Side-chain substitutions in a minibinder against the MutS2 Smr domain

The target was the Smr domain of endonuclease MutS2 from Thermotoga maritima: IDIRGMTVEEAEPVVKKFIDDLMMNGISKGYIIHGKGTGKLASGVWEILRKDKRVVSFRFGTPSEGGTGVTVVEVK

The starting design was a minibinder of 76 residues: SRAEVLAALEETFDMFIKVAREMNPGAEIDRAEARRRFYRAYRANPEEPEAEVSFRVRRPDGTVTEEPMLFAKPPQ

Predicted starting complex, target first:
């Protein structure tokens, strides 16, 4: 999922829907492209994921996954 | 290469600091301590593909919290 250029407010429902879709399709790992910038969108994404009980863990991507412009999320 | 690994680590560390600051507006983070913790976490358990580091964040009211952050170790 690519959320670059969104505000945190715009991204929140999109990220929550994305997690829901992963769960519904039995997919345990997703990629959220937010970009680097000042870290505002990334931090907003991380706050959303920290609060979501469906989320097992999340981290920045490896270089091959897109680096710190991407968050890799693992769900139940 | 070694140079690419070090660059990826520095980028990850810099982004963690940005995210921690965005998540805790007005908070103080000892960057030198945070860097020591980050590289210690990277070196720990060399067979593990991921590491977790906790950054101490001092809020304006004087309370100190730790912000745990997971990262993938750069591949060789």
């Amino acid at each position: 999922i690519d959320i670059r250029g969104m505000t945190v407010e715009e991204a929140e429902p999109v990220v929550k829907k994305f997690i829901d879709d992963l769960m519904m399709n039995g997919i345990s790992k997703g990629y959220i492209i937010h970009g680097k910038g000042t870290g505002k969108l990334a931090s907003g994404v991380w706050e959303i994921l920290r609060k979501d009980k469906r989320v097992v863990s999340f981290r920045f991507g490896t270089p091959s996954e897109g680096g710190t412009g991407v968050t890799v999320v693992e769900v139940k | 290469s070694r140079a690419e690994v070090l660059a990826a680590l520095e980028e990850t560390f810099d982004m963690f600091i940005k995210v921690a600051r965005e998540m805790n507006p007005g908070a103080e983070i000892d960057r030198a301590e945070a860097r020591r913790r980050f590289y210690r976490a990277y070196r720990a358990n060399p067979e593990e593909p991921e590491a977790e580091v906790s950054f101490r964040v001092r809020r304006p009211d004087g309370t100190v919290t730790e912000e745990p952050m997971l990262f993938a170790k750069p591949p060789q």

The site on the target comprised a loop bearing Lys36 to Gly39, a helix presenting Lys40, Ser43, Trp46, Glu47 and Arg50, a strand with Arg59 and Phe60, and another loop with Thr68. The binder laid its first helix across this surface through Glu11, Met15, Phe16, Lys18, Val19, Glu22 and Met23. From the binder's strands, Glu50, Leu70 and Ala72 met target Arg59, Glu67 paired with target Arg50, and Met69 rested on target Trp46. All structures and binding effects here were computed, not measured, and may be mistaken. Each variant was made from the working design, the best one so far, and compared with it.

The first variant put aspartate in place of Glu22 and valine in place of Met23, and predicted binding was reduced. On the binder's first helix, Glu22 had lain against target Gly39 and Lys40, while Met23 reached target Ser43, Glu47 and Arg50. Both replacements were shorter and may have fallen short of those partners, but the variant could not be placed reliably on the target.

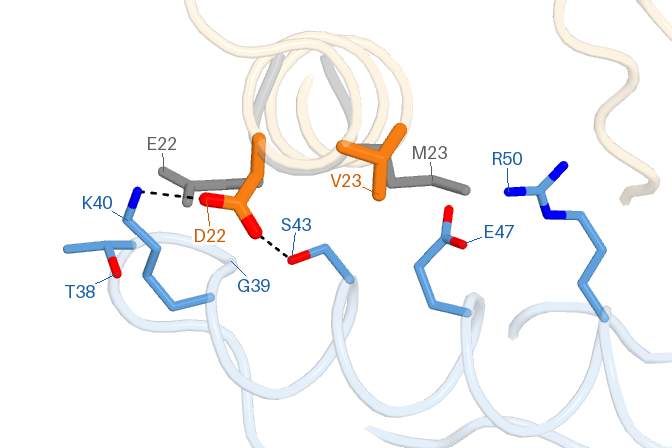
Aspartate and valine in place of Glu22 and Met23 near target Lys40, Ser43 and Arg50, with old side chains gray, new ones orange and target residues blue. The close-ups each come from a single predicted structure, whose polar contacts are dashed; the description keeps to bonds found in a majority of the models.

Aspartate in place of both Glu11 and Leu70 gave a predicted loss. Glu11, on the first helix, had formed a salt bridge with target Lys36 and a hydrogen bond to target Thr68, and Leu70, on the second strand, had leaned on target Arg59. The new contacts were uncertain. Aspartate keeps glutamate's charge with less reach, which may have mattered at position 11, though either substitution could have been responsible.

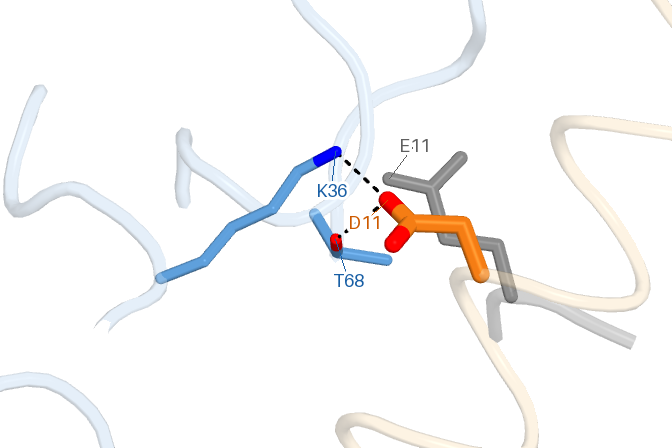
Aspartate in place of Glu11, beside target Lys36 and Thr68.

With serine in place of Glu22, predicted binding was essentially unchanged. Contact with target Gly39 and Lys40 gave way to a hydrogen bond with target Ser43. The exchange appeared roughly even, suggesting that the position did not require a negative charge. The starting sequence remained the working design.

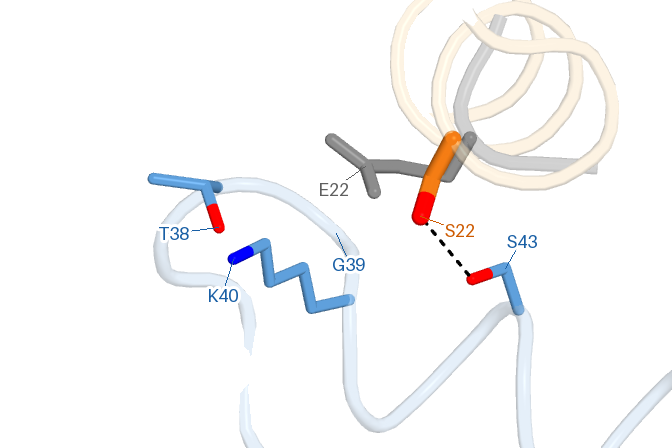
Serine in place of Glu22, with target Gly39, Lys40 and Ser43.

Alanine in place of Val19, together with tyrosine in place of Glu22, reduced predicted binding. Val19 had sat against target Ser43 and Trp46, and no dependable arrangement emerged for the variant. Alanine may have left a gap beside the tryptophan, or the tyrosine ring may have fitted poorly near target Gly39 and Lys40.

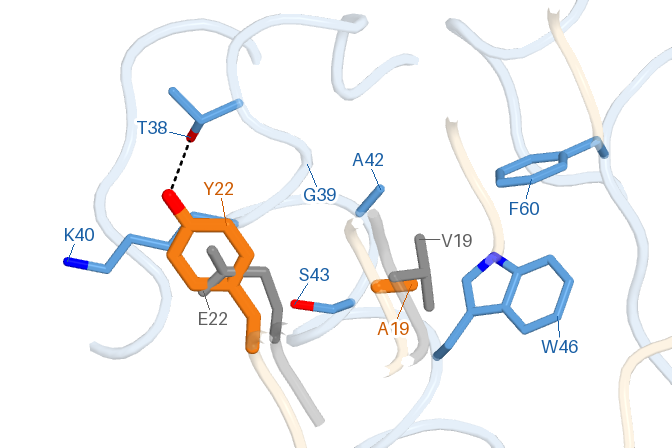
Alanine in place of Val19 and tyrosine in place of Glu22, near target Lys40, Ser43 and Trp46.

Valine in place of Met15 and isoleucine in place of Val19 brought a large predicted loss. Met15 had nestled among target Lys36, Phe60 and Thr68, a spread of partners that a short, branched valine might not span. Isoleucine also added bulk where Val19 had met target Trp46. With the binder's position unresolved, neither explanation could be singled out.

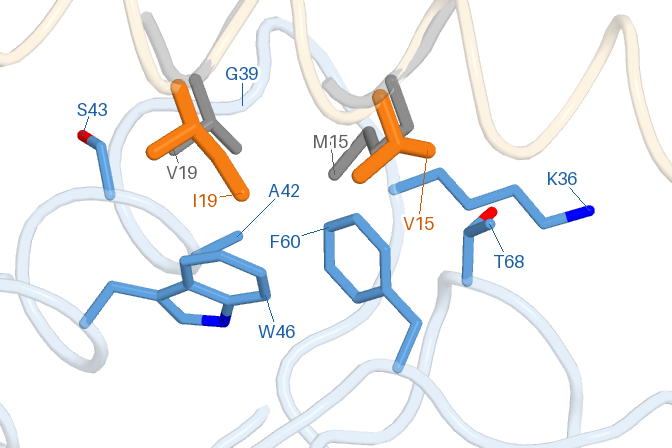
Valine in place of Met15 and isoleucine in place of Val19, overlaid on the earlier design's pose near target Lys36, Trp46 and Phe60.

When valine went in place of Ala8 and lysine in place of Met15, predicted binding was greatly reduced. Ala8, early in the first helix, had only grazed target Pro63, whereas Met15 was well within the interface. The modelled complex was unreliable, but a positive charge between target Lys36 and the nonpolar ring of Phe60 was a plausible liability.

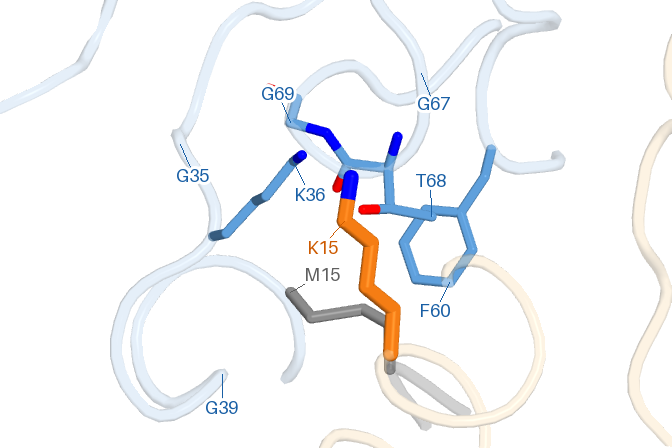
Lysine in place of Met15, overlaid on the earlier design's pose beside target Lys36, Phe60 and Thr68.

Leucine in place of Phe16 produced a large predicted gain. Like the phenylalanine, it lay against target Trp46 and Phe60. Elsewhere, binder Glu11 gained a hydrogen bond to the backbone of target Thr68, and binder Val19 reached target Ala42. A smaller, still hydrophobic side chain may have let the helix settle more comfortably against the aromatic rings. This variant became the working design.

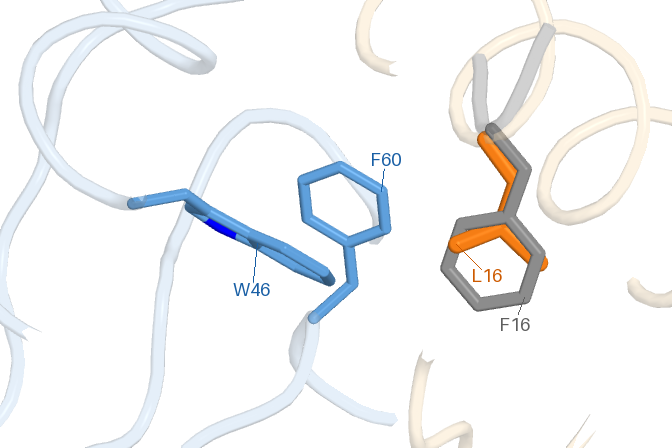
Leucine in place of Phe16, against target Trp46 and Phe60.

Leucine in place of Met15, paired with methionine in place of Phe71, led to a large predicted loss. Phe71, on the second strand, had only brushed target Arg59, though it may have supported the binder's own fold. The variant had no clear binding geometry. Leucine preserved hydrophobicity at position 15, so any harm there probably came from its branched shape among target Lys36, Phe60 and Thr68.

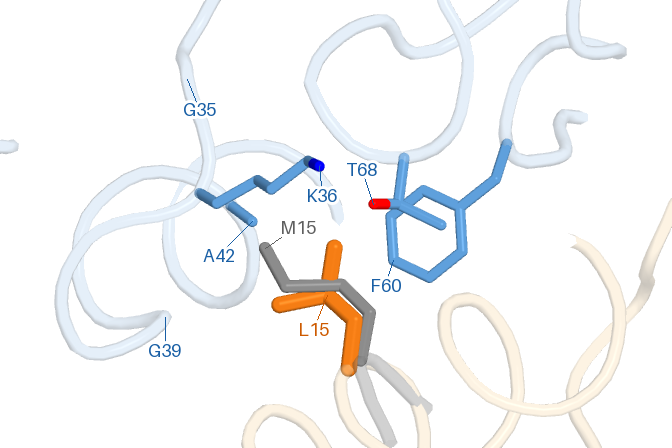
Leucine in place of Met15, among target Lys36, Phe60 and Thr68.

Glycine in place of Ala34 and glutamine in place of Leu70 improved predicted binding. Position 34, on the second helix, had no lasting target contact before or after. Where Leu70 had rested on target Arg59, Gln70 only skimmed target Trp46, Ser57, Phe58 and Arg59. Binder Lys18 picked up target Gly39, binder Val19 traded target Ala42 for Phe60, and binder Glu11 lost its bond to the backbone of target Thr68. These shifts did not clearly explain the gain. Both substitutions were carried forward.

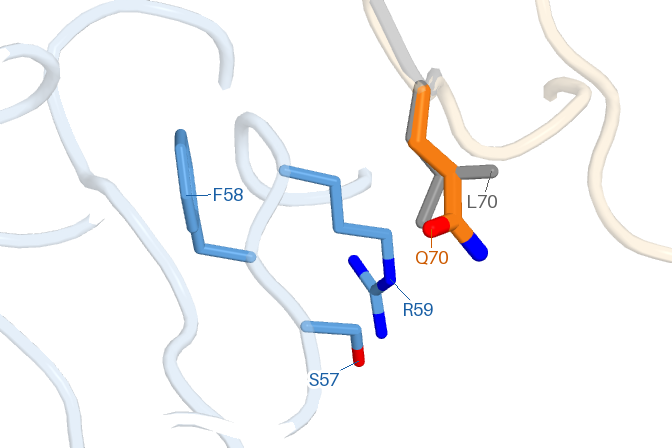
Glutamine in place of Leu70, alongside target Ser57, Phe58 and Arg59.

Histidine in place of Glu22 and isoleucine in place of Glu50 resulted in a predicted loss. In the working design, these glutamates formed salt bridges with target Lys40 and Arg59, respectively. His22 instead hydrogen-bonded to the backbone of target Thr38 and touched Gly39, Lys40 and Ser43, while Ile50 simply lay against Arg59. Nearby contacts also shifted, with binder Lys18 leaving target Thr38 and Gly39. The lost charge pairs may have outweighed what histidine added.

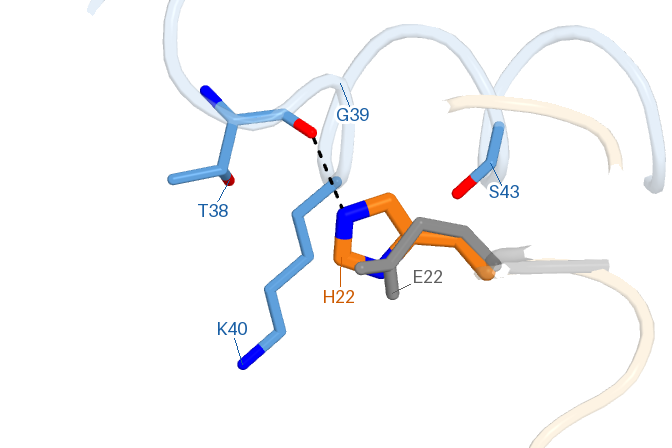
Histidine in place of Glu22, with target Thr38, Gly39, Lys40 and Ser43.

Combining histidine in place of Glu22 with tyrosine in place of Glu67 sharply reduced predicted binding. His22 gave up the salt bridge for hydrogen bonds to the backbone of target Thr38 and Lys40. On the second strand, Tyr67 touched and hydrogen-bonded to target Arg50 but could not balance its charge as glutamate had. Since the preceding variant shared His22 and lost less, the salt bridge to Arg50 seemed valuable.

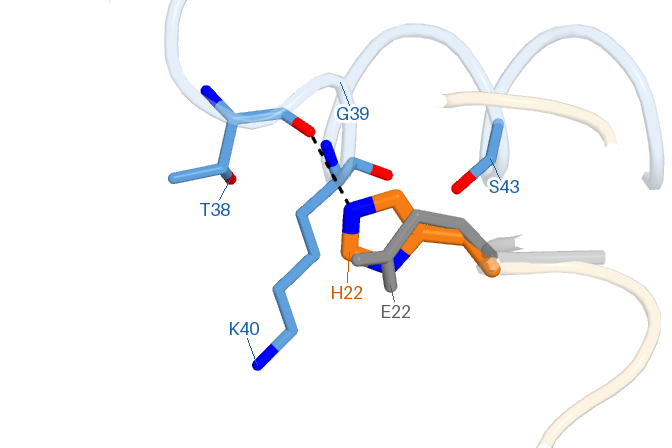
Histidine in place of Glu22, near target Thr38, Lys40 and Ser43.

A variant with serine in place of both Leu16 and Glu67 showed a large predicted loss. Its placement was too uncertain to assign contacts. Small, polar serine would be expected neither to cover target Trp46 and Phe60 as Leu16 had, nor to replace the salt bridge from Glu67 to target Arg50.

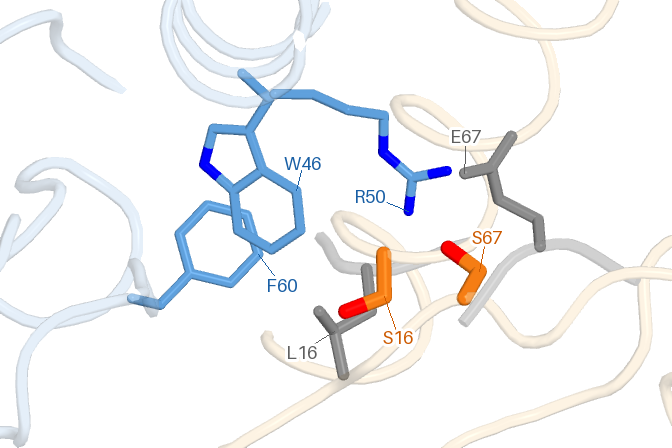
Serine in place of Leu16 and Glu67, with target Trp46, Arg50 and Phe60.

With threonine in place of Leu16 and histidine in place of Lys18, predicted binding fell steeply. Lys18 had hydrogen-bonded to the backbone of target Gly37 and run along Thr38 and Gly39. The model left the new contacts unresolved. Threonine offered target Trp46 and Phe60 less nonpolar surface than leucine, a likely cost, although histidine may have contributed.

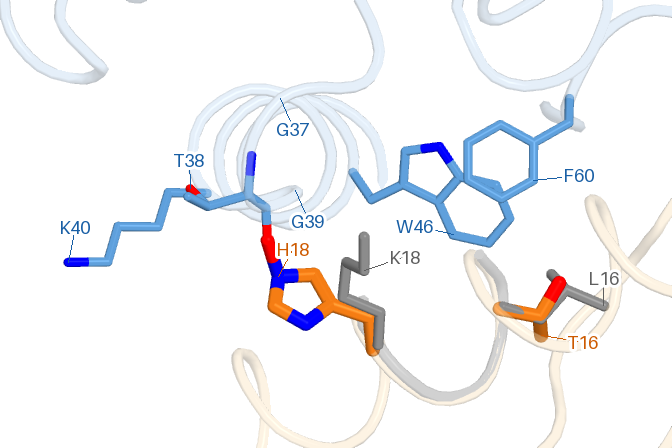
Threonine in place of Leu16 and histidine in place of Lys18, near target Gly37, Thr38, Trp46 and Phe60.

Glutamate in place of Leu16 and histidine in place of Glu22 gave a large predicted loss. No trustworthy complex emerged. Burying a carboxylate against target Trp46 and Phe60 would cost it the surrounding water without supplying an opposite charge, and the variant also lacked the glutamate that had paired with target Lys40.

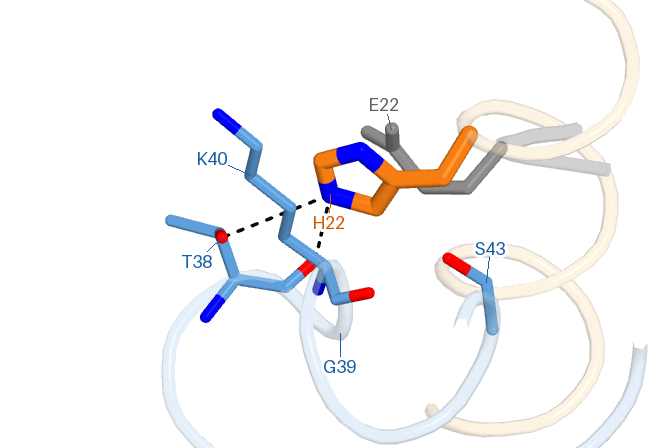
Histidine in place of Glu22, beside target Gly39, Lys40 and Ser43.

Lysine in place of the binder's own Arg59 left predicted binding about the same. Neither side chain at this first-strand position made persistent contact with the target, and the positive charge was conserved, so there was little reason for a difference. The substitution was not kept.

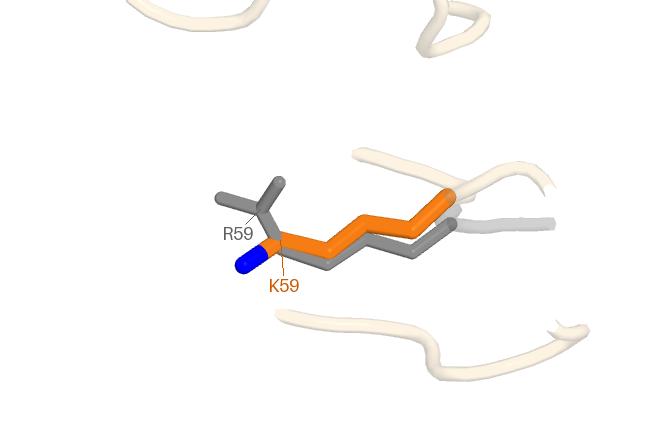
Lysine in place of binder Arg59, with no target residue near enough to show.

Arginine in place of Met15 greatly reduced predicted binding. Although the variant's contacts could not be established, this substitution came alone and so tied the loss to position 15. Arginine is long and flexible like methionine, but its broad, charged tip probably suited neither target Phe60 nor the like charge of target Lys36.

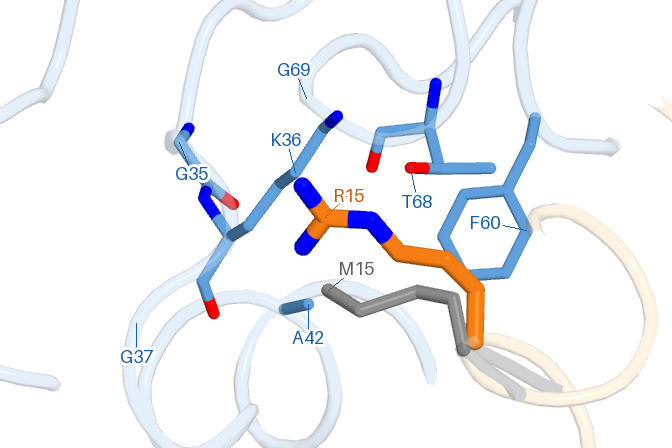
Arginine in place of Met15, overlaid on the earlier design's pose near target Lys36, Phe60 and Thr68.

Threonine in place of Lys18 and leucine in place of Glu22 yielded a predicted gain. Thr18 lacked lysine's hydrogen bond to target Gly37 and only lightly met Thr38 and Gly39. Leu22 exchanged the salt bridge for packing against target Gly39, Lys40 and Ser43, while binder Val19 lost touch with target Phe60. Leucine may have suited the exposed glycine and the hydrocarbon stem of the lysine, but the credit belonged to the pair. Both entered the working design.

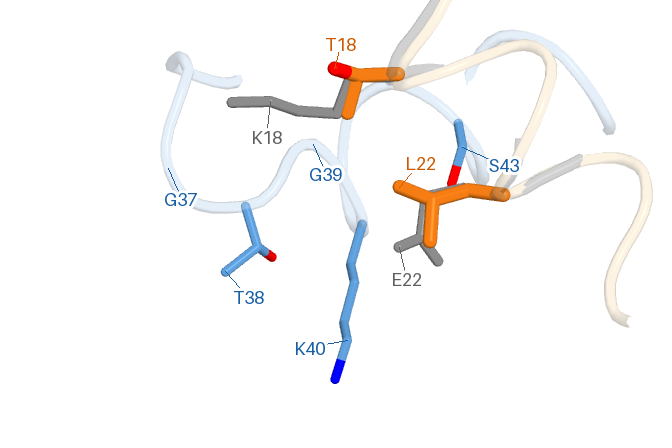
Threonine in place of Lys18 and leucine in place of Glu22, with target Gly37 to Lys40 and Ser43.

Lysine in place of Thr18 and phenylalanine in place of Leu22 caused a large predicted loss. Lys18 regained its hydrogen bond to the backbone of target Gly37, and Phe22 covered target Thr38, Gly39, Lys40 and Ser43. Binder Glu11 and Val19 also added contacts, so the contacts alone did not account for the result. Because earlier working designs had tolerated Lys18, a poor fit of the rigid ring was one possibility.

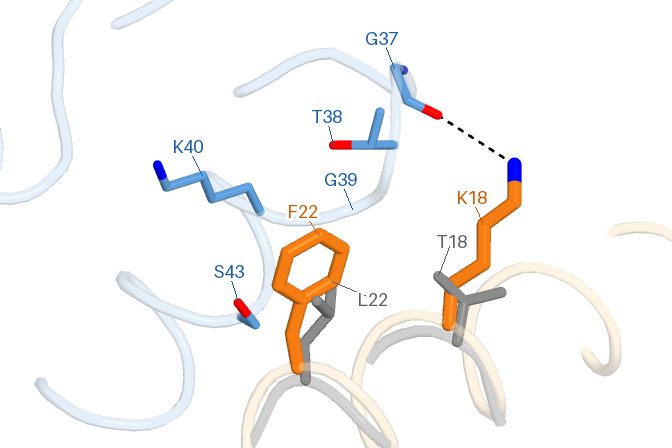
Lysine in place of Thr18 and phenylalanine in place of Leu22, with target Gly37 to Lys40 and Ser43.

With isoleucine in place of Glu50, predicted binding was reduced. This first-strand position still lay against target Arg59, but the salt bridge was gone, suggesting that the charge mattered beyond simple contact. That cost could also have explained the earlier loss when Ile50 accompanied His22.

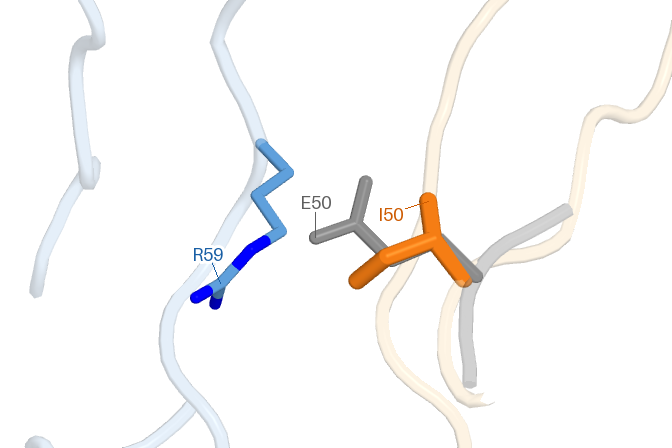
Isoleucine in place of Glu50, beside target Arg59.

The best design overall carried Leu16, Thr18, Leu22, Gly34 and Gln70. It showed a large predicted gain over the start, and its interface was modelled with confidence.

Its sequence was: SRAEVLAALEETFDMLITVARLMNPGAEIDRAEGRRRFYRAYRANPEEPEAEVSFRVRRPDGTVTEEPMQFAKPPQ

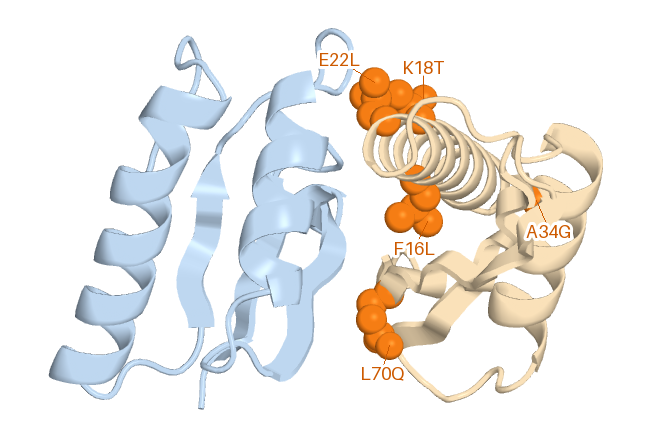
The whole final complex, with the target pale blue, the binder pale orange and side chains that differ from the start as orange spheres.

Against this target, the predictions favored a helix with a nonpolar face of moderately sized side chains. Binder Met15 lay among target Lys36, Phe60 and Thr68, and every variant that replaced it suffered a large predicted loss, though only arginine was tested alone. At position 16, facing target Trp46 and Phe60, leucine was strongly preferred to phenylalanine, and polar residues appeared only in losing pairs. Binder Val19, Met23 and Met69 completed the cover of Trp46. Position 22 was more permissive, accepting serine and doing best as leucine alongside Thr18.

Around that face, the predictions favored keeping glutamates opposite the target's positive charges: binder Glu11 at target Lys36, binder Glu67 at target Arg50 and, on the most direct evidence, binder Glu50 at target Arg59. They argued against removing those charges, placing polar or charged groups at positions 15 and 16, and, less certainly, shortening residues 19 and 23 or setting an aromatic ring at position 22.